Client: Which surface of the target does this binder cover?

Consultant: The target is a carrier domain-containing protein from Chitinophagaceae. A 94-residue helical minibinder lies against one of its helices and the stretch that follows, a largely hydrophobic surface with charged edges. Every structure and outcome here comes from prediction, not experiment.

Client: Here is the target sequence: MEKTISYTEVIKGYILRCAGLMELDENTDIFESGIVNSLFIIQLMTFLERDFKIKITMEDLDISNFKSVKTIASFVTRKVSRVN

And here is the starting binder, our first baseline: SPMTEEEREKMFELIRKIFRLFREESREEFENTDDEDELEDLETSARILLRMVMKFLENAGGELSEEDVEELEDMARALEEFIEEVRRKLRELQ

A model of the two together, with the target as the first chain:
Amino acid sequence: MEKTISYTEVIKGYILRCAGLMELDENTDIFESGIVNSLFIIQLMTFLERDFKIKITMEDLDISNFKSVKTIASFVTRKVSRVN
Amino acid sequence: SPMTEEEREKMFELIRKIFRLFREESREEFENTDDEDELEDLETSARILLRMVMKFLENAGGELSEEDVEELEDMARALEEFIEEVRRKLRELQ
């Protein structure tokens, strides 16, 4: 029905590809767990801006927004809703 | 809410690590690509890191030593220069 186009699935897929993993729990902190390096947050934000056509502003730059698939998906949902 | 000293130190170390990694990888990519999409992604990446540095300065700069503020300002200046380099290369390709 609405845009439950699985932001979670898109974001999870990107992280799995970048980390070379087959599975990832949506609540896993991807930075503390060490599955990606610190530069990944920049790569992730670049991907999010491009793929979801959002602008990550200075007010959005809180690491807690980006620590897991679930929190990233929630962040994207909020940003996409504001654009519309 | 204001950052604690521990949170500030952790964030600064994170920013240093990200900047070092970005500098190392972005120069190599910049020199070896003529793909407009890759260059646009490089520019976007540099602008996001610049925003992160500037946000940290805004939030924590009053609590940082003069030396640490200078380090962050040097990072920002380096990113601005890199962004200009990328934009110049993009203009040549377009």

The first step changes the binder's Ile48 to leucine, Ile48Leu. What happens?

Consultant: Ile48, in the binder's second helix, rests against the target's Met45 and Glu49. The variant is predicted to bind far more weakly, so the baseline stays. No reliable arrangement of the complex emerges, leaving no contacts to explain why so similar a side chain fares so differently.

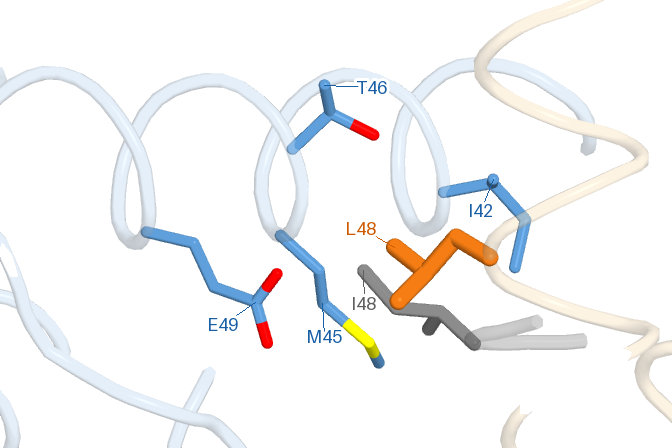
Ile48Leu near the target's Ile42, Met45, Thr46 and Glu49, with the old side chain gray, the new one orange and target residues blue. Only one of the repeated predictions is pictured each time, with dashes for its possible hydrogen bonds; the description keeps to bonds found in a majority of the models.

Client: What about Ile18Tyr, in the first helix?

Consultant: Ile18 sits against the target's Ser38 and Ile42. Tyrosine is predicted to impair binding severely and is dropped. The binder's placement becomes uncertain; perhaps the ring is too bulky for this spot.

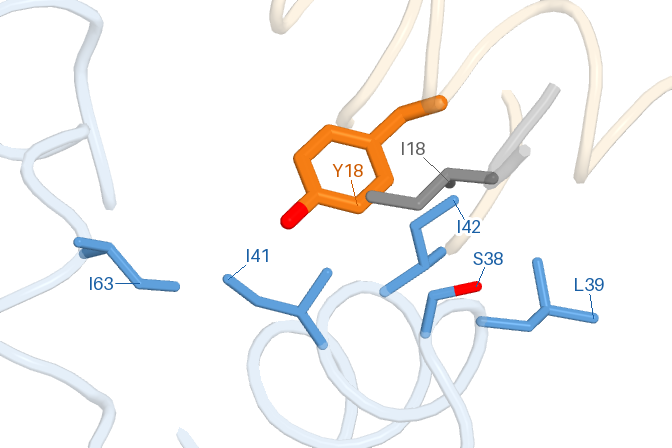
Ile18Tyr beside the target's Ser38, Leu39, Ile41, Ile42 and Ile63.

Client: And Lys17Pro/Ile18Phe/Ile48Ala?

Consultant: Lys17 grazes the target's Ser38, and both isoleucines have the contacts just described. This is a much poorer predicted binder, also discarded, with no dependable docking. Proline could disrupt the helix, phenylalanine could crowd the interface and alanine could leave a gap, but their effects cannot be separated.

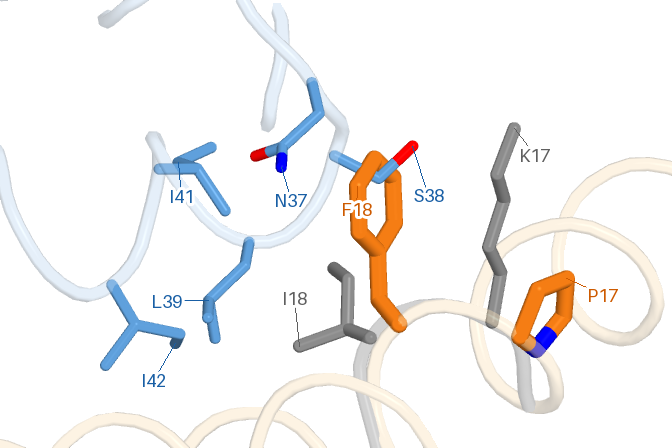
Ile18Phe and Lys17Pro laid onto the baseline's pose, with the target's Asn37, Ser38, Leu39, Ile41 and Ile42.

Client: How does Leu21Glu fare?

Consultant: Leu21, in the first helix, leans on the target's Leu39. The variant is predicted to bind more tightly and becomes the baseline. Glu21 keeps that contact and adds a hydrogen bond to Leu39's backbone. Backbone NH groups near the start of a helix often lack partners, so a carboxylate probably suits this end of the target's helix.

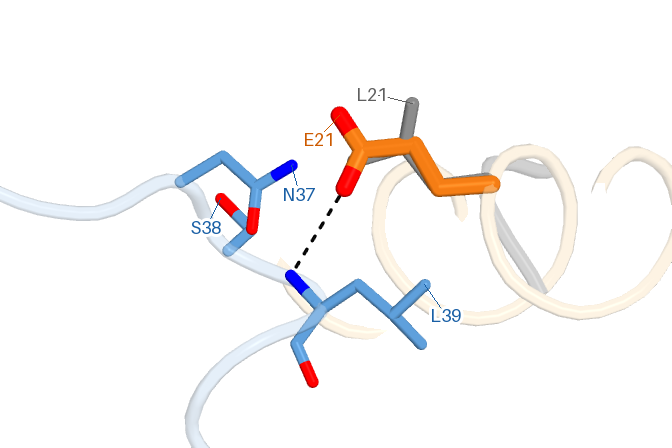
Leu21Glu next to the target's Asn37, Ser38 and Leu39.

Client: Next is Asp41Phe/Thr44Asp/Met52Ile, all in the second helix.

Consultant: Asp41 touches the target's Thr46 and forms a salt bridge with its Arg50. Thr44 also meets Thr46, and Met52 meets the target's Ile42. Predicted binding is about the same, so the baseline holds.

Phe41 spreads across the target's Gln43, Thr46, Phe47 and Arg50, Asp44 takes over the salt bridge, and Ile52 reaches the target's Met58 and Leu61. Elsewhere, the binder's Lys55 loses a hydrogen bond to the Met58 backbone. Gains and losses may cancel.

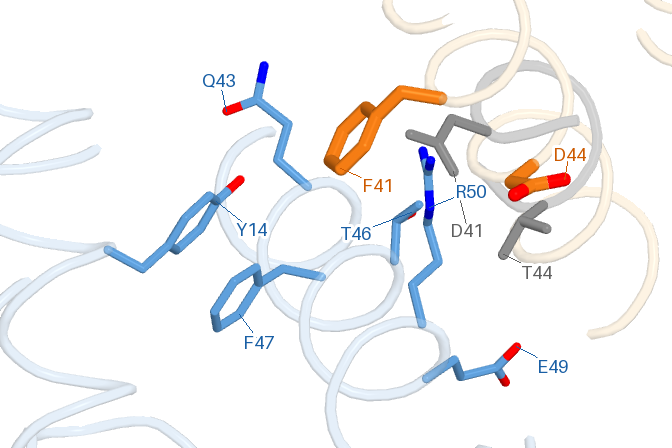
Asp41Phe and Thr44Asp with the target's Tyr14, Gln43, Thr46, Phe47, Glu49 and Arg50.

Client: What does Phe22Gly/Leu49Pro/Glu58Asp do?

Consultant: Phe22 contacts the target's Leu39, Leu49 its Ile42, and Glu58 just brushes its Met58. Predicted binding is far weaker, and none of these changes is kept. The complex has no trustworthy structure. Glycine and proline both remove hydrophobic surface and tend to destabilize helices, a plausible cause, though no change is isolated.

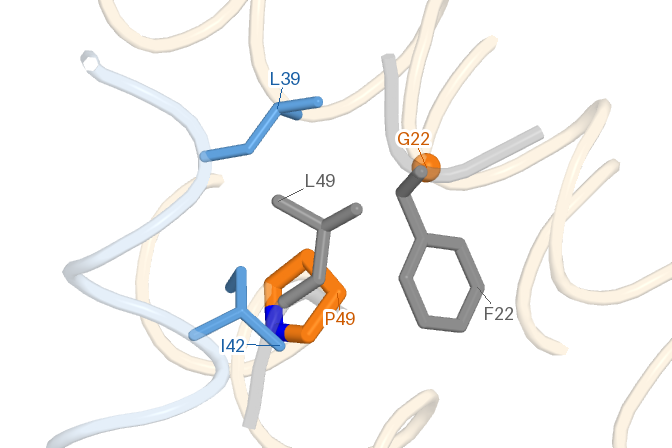
Leu49Pro and Phe22Gly by the target's Leu39 and Ile42.

Client: Suppose we take Met11Lys/Asp41Phe/Ser45Thr.

Consultant: Met11, in the first helix, is only marginally in contact with the target's Ile63. Asp41 pairs with the target's Arg50, and Ser45 hydrogen-bonds to its Thr46. The combination is predicted to improve binding, and all three changes enter the baseline.

The binder shifts. Lys11 hydrogen-bonds to the backbone of the target's Met58 and Leu61, while the binder's Lys55 gives up those bonds. Phe41 again covers the patch from Gln43 to Arg50, and Thr45 keeps the Thr46 bond while also touching the target's Ile42 and Gln43. The binder's Leu14 and Ile15 now reach Leu61. Broader hydrophobic contact may be the reason, but the credit belongs to the group.

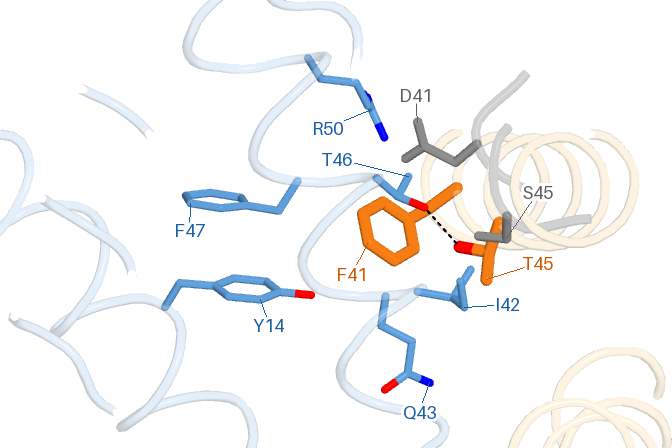
Asp41Phe and Ser45Thr with the target's Tyr14, Ile42, Gln43, Thr46, Phe47 and Arg50.

Client: And Arg8Ile/Thr44Asp/Phe56Leu?

Consultant: Arg8 has no consistent partner on the target, Thr44 touches its Thr46, and Phe56 lies against its Met58. This is a better predicted binder and becomes the baseline.

Asp44 forms a salt bridge with the target's Arg50, restoring the pairing lost with Asp41. Ile8 makes no lasting contact and Leu56 only skims Met58, while the binder's Met52 gains the target's Ile56. The salt bridge is an appealing explanation, though the other changes may contribute.

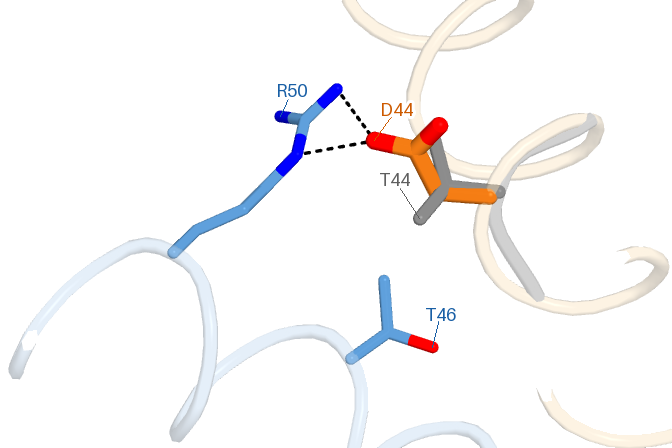
Thr44Asp beside the target's Thr46 and Arg50.

Client: What comes of Ser26Gln?

Consultant: Ser26, in the first helix, has no regular contact with the target. Predicted binding is essentially unchanged, so serine stays. Gln26 reaches the target's Leu39, but the binder's Phe22 and Glu25 already lie there, so further contact may add little.

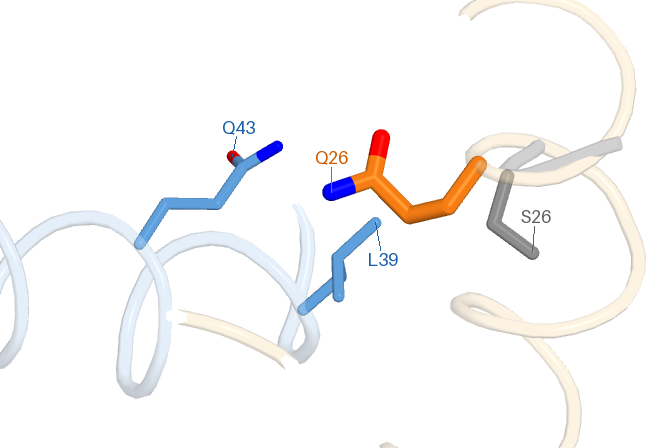
Ser26Gln near the target's Leu39 and Gln43.

Client: Then Arg27Pro/Met52Ile/Lys55Gln?

Consultant: Arg27 makes no stable contact. Met52 lies along the target's Ile56, Thr57, Met58 and Leu61, and Lys55 touches Met58. The variant is a comparable predicted binder and is not adopted.

Pro27 also has no partner. Ile52 meets the target's Met45 and Met58, while Gln55 touches Thr57 and Met58 and hydrogen-bonds to the latter's backbone. This region appears to accept more than one arrangement.

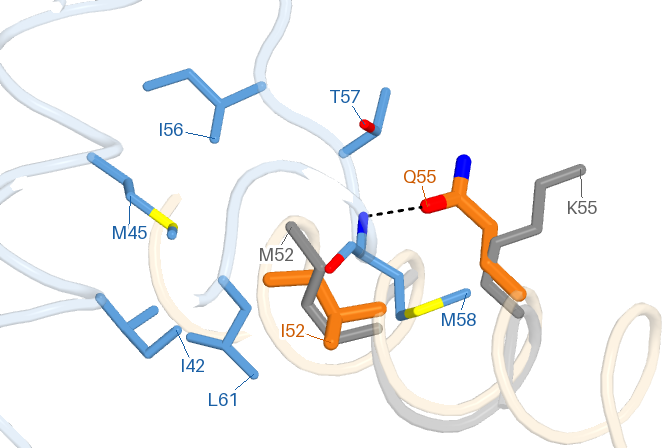
Met52Ile and Lys55Gln with the target's Ile42, Met45, Ile56, Thr57, Met58 and Leu61.

Client: How about Lys10Ala/Ile48Val/Met75Val?

Consultant: Lys10 forms a salt bridge with the target's Asp62, and Ile48 now touches its Ile42, Met45, Thr46 and Glu49. Met75, in the third helix, has no settled target contact. The variant is predicted to bind about as tightly, and the baseline remains.

Ala10 loses the salt bridge, Val48 keeps its contacts except Glu49, and Val75 gains none. The Asp62 pairing seems dispensable here, and valine apparently preserves enough hydrophobic contact.

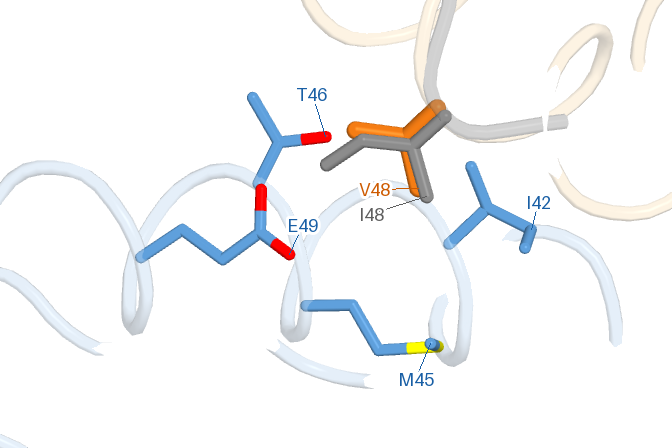
Ile48Val against the target's Ile42, Met45, Thr46 and Glu49.

Client: What about Leu49Phe alone?

Consultant: Leu49 rests on the target's Ile42. The change makes no clear difference to predicted binding, so leucine stays. Phe49 meets the same residue, suggesting that the ring fits but finds nothing extra to cover.

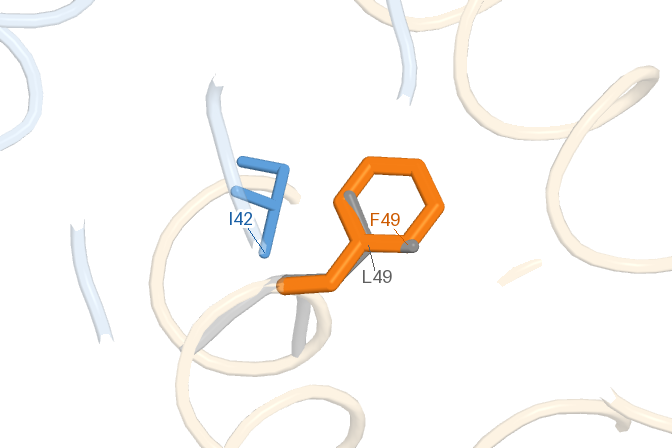
Leu49Phe beside the target's Ile42.

Client: And Phe41Gly?

Consultant: Phe41 covers the target's Gln43, Thr46, Phe47 and Arg50. With glycine the binder is predicted to bind more weakly, so phenylalanine stays. Gly41 holds none of those contacts, and the binder's Thr45 also loses its Gln43 contact and its bond to Thr46. The ring probably supports this end of the interface, though glycine may also loosen the helix.

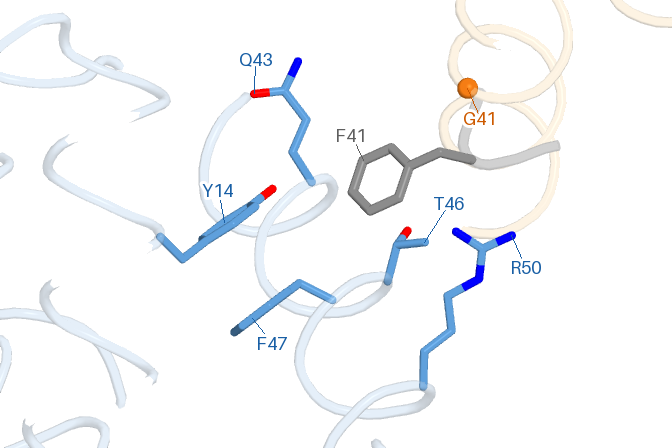
Phe41Gly with the target's Tyr14, Gln43, Thr46, Phe47 and Arg50.

Client: Where does Lys10His/Ile18Val/Thr45Arg lead?

Consultant: Lys10 pairs with the target's Asp62, and Ile18 nestles among its Ser38, Leu39, Ile41 and Ile42. Thr45 touches the target's Ile42 and Gln43 and hydrogen-bonds to Thr46. The set is predicted to impair binding and is left behind.

His10 hardly reaches Asp62, Val18 loses Ile41, and Arg45 touches Thr46 without the hydrogen bond. Since the Asp62 bridge could be spared earlier, a looser fit at position 18 or arginine's bulk and charge seem likelier causes, though neither is isolated.

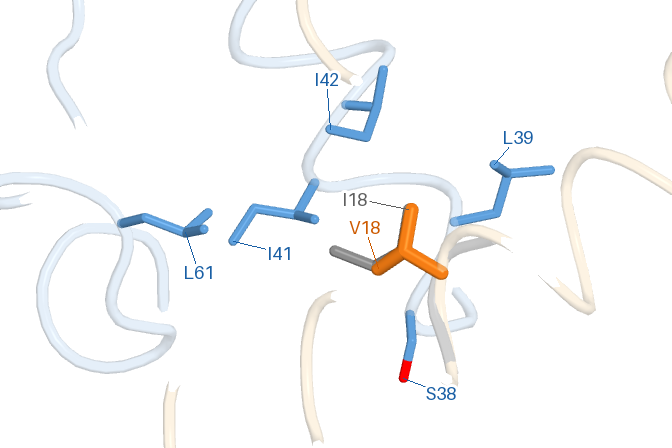
Ile18Val among the target's Ser38, Leu39, Ile41, Ile42 and Leu61.

Client: What of Arg23Glu/Thr45Gln/Leu49Phe?

Consultant: Arg23 has no persistent partner, Thr45 bonds to the target's Thr46, and Leu49 meets its Ile42. Predicted binding stays roughly level, and the baseline is retained. Glu23 finds no partner either, and Phe49 keeps Ile42. Gln45 still touches the target's Ile42 and Gln43 but drops the hydrogen bond, so that bond seems inessential.

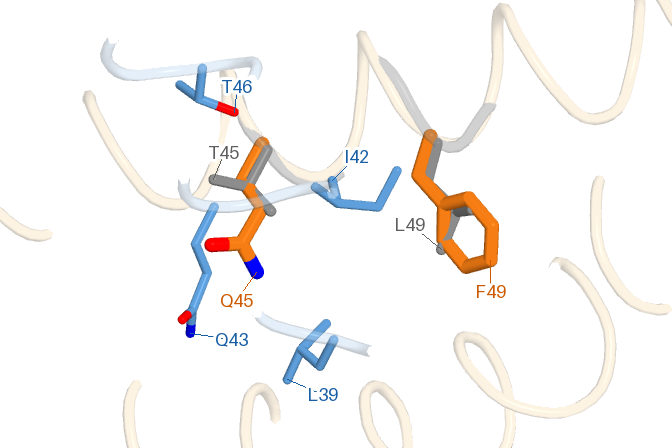
Thr45Gln and Leu49Phe with the target's Leu39, Ile42, Gln43 and Thr46.

Client: And Ile48Met/Leu49Ile/Leu56Val?

Consultant: Ile48 contacts the target's Ile42, Met45, Thr46 and Glu49, Leu49 its Ile42, and Leu56 lightly its Met58. The result is a similar predicted binder, so nothing is carried forward.

Met48 keeps its contacts except Thr46, Ile49 holds Ile42, and Val56 settles against Met58, while the binder's Thr45 loses its contacts. These hydrophobic swaps seem tolerated together. Why methionine is accepted at position 48 when leucine was not is unexplained, although the baselines differ.

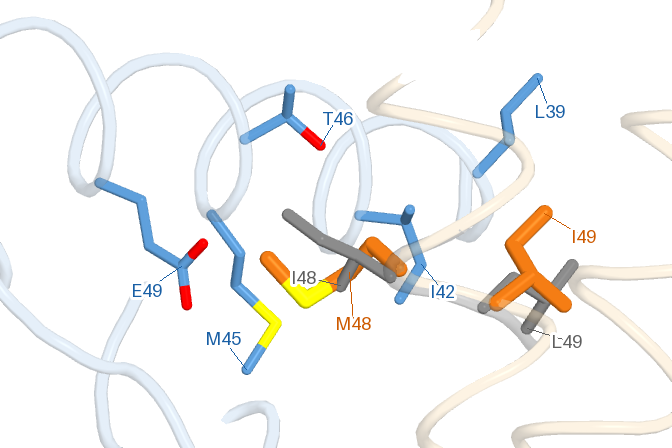
Ile48Met and Leu49Ile with the target's Leu39, Ile42, Met45, Thr46 and Glu49.

Client: Which design comes out best overall?

Consultant: The one carrying Arg8Ile/Met11Lys/Leu21Glu/Asp41Phe/Thr44Asp/Ser45Thr/Phe56Leu. It is predicted to bind far more tightly than the start, and its interface is modelled with confidence.

Its sequence is: SPMTEEEIEKKFELIRKIFREFREESREEFENTDDEDELEFLEDTARILLRMVMKLLENAGGELSEEDVEELEDMARALEEFIEEVRRKLRELQ

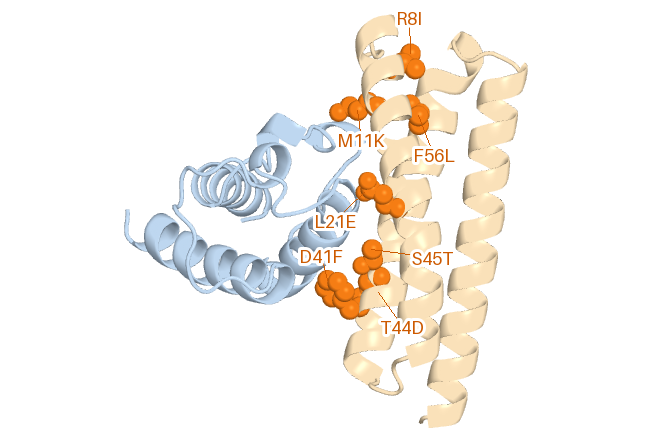
The whole final complex, with the target pale blue, the binder pale orange and side chains that differ from the start as orange spheres.

Client: So what does this target want from a binder?

Consultant: The predictions favor a hydrophobic center over the target's Leu39, Ile42 and Met45, supplied by the binder's Ile18, Phe22, Ile48 and Leu49. Position 18 does best with isoleucine among the residues tried, while position 49 accepts several hydrophobic shapes. The binder's Leu14, Ile15 and Met52 extend this surface to the target's Leu61.

At the edges, they favor glutamate at binder position 21 for the backbone at the start of the target's helix, and an aromatic ring at 41 over the target's Gln43 and Phe47. Lys11 facing the Met58 and Leu61 backbone, Asp44 facing Arg50 and a compact Thr45 also belong to the favored design, though each arrived with other changes.

They argue against tyrosine at 18, glycine at 41 and, at least in the starting design, leucine at 48. With less certainty, they also discourage phenylalanine at 18, arginine at 45, and proline or glycine at other helical positions that touch the target.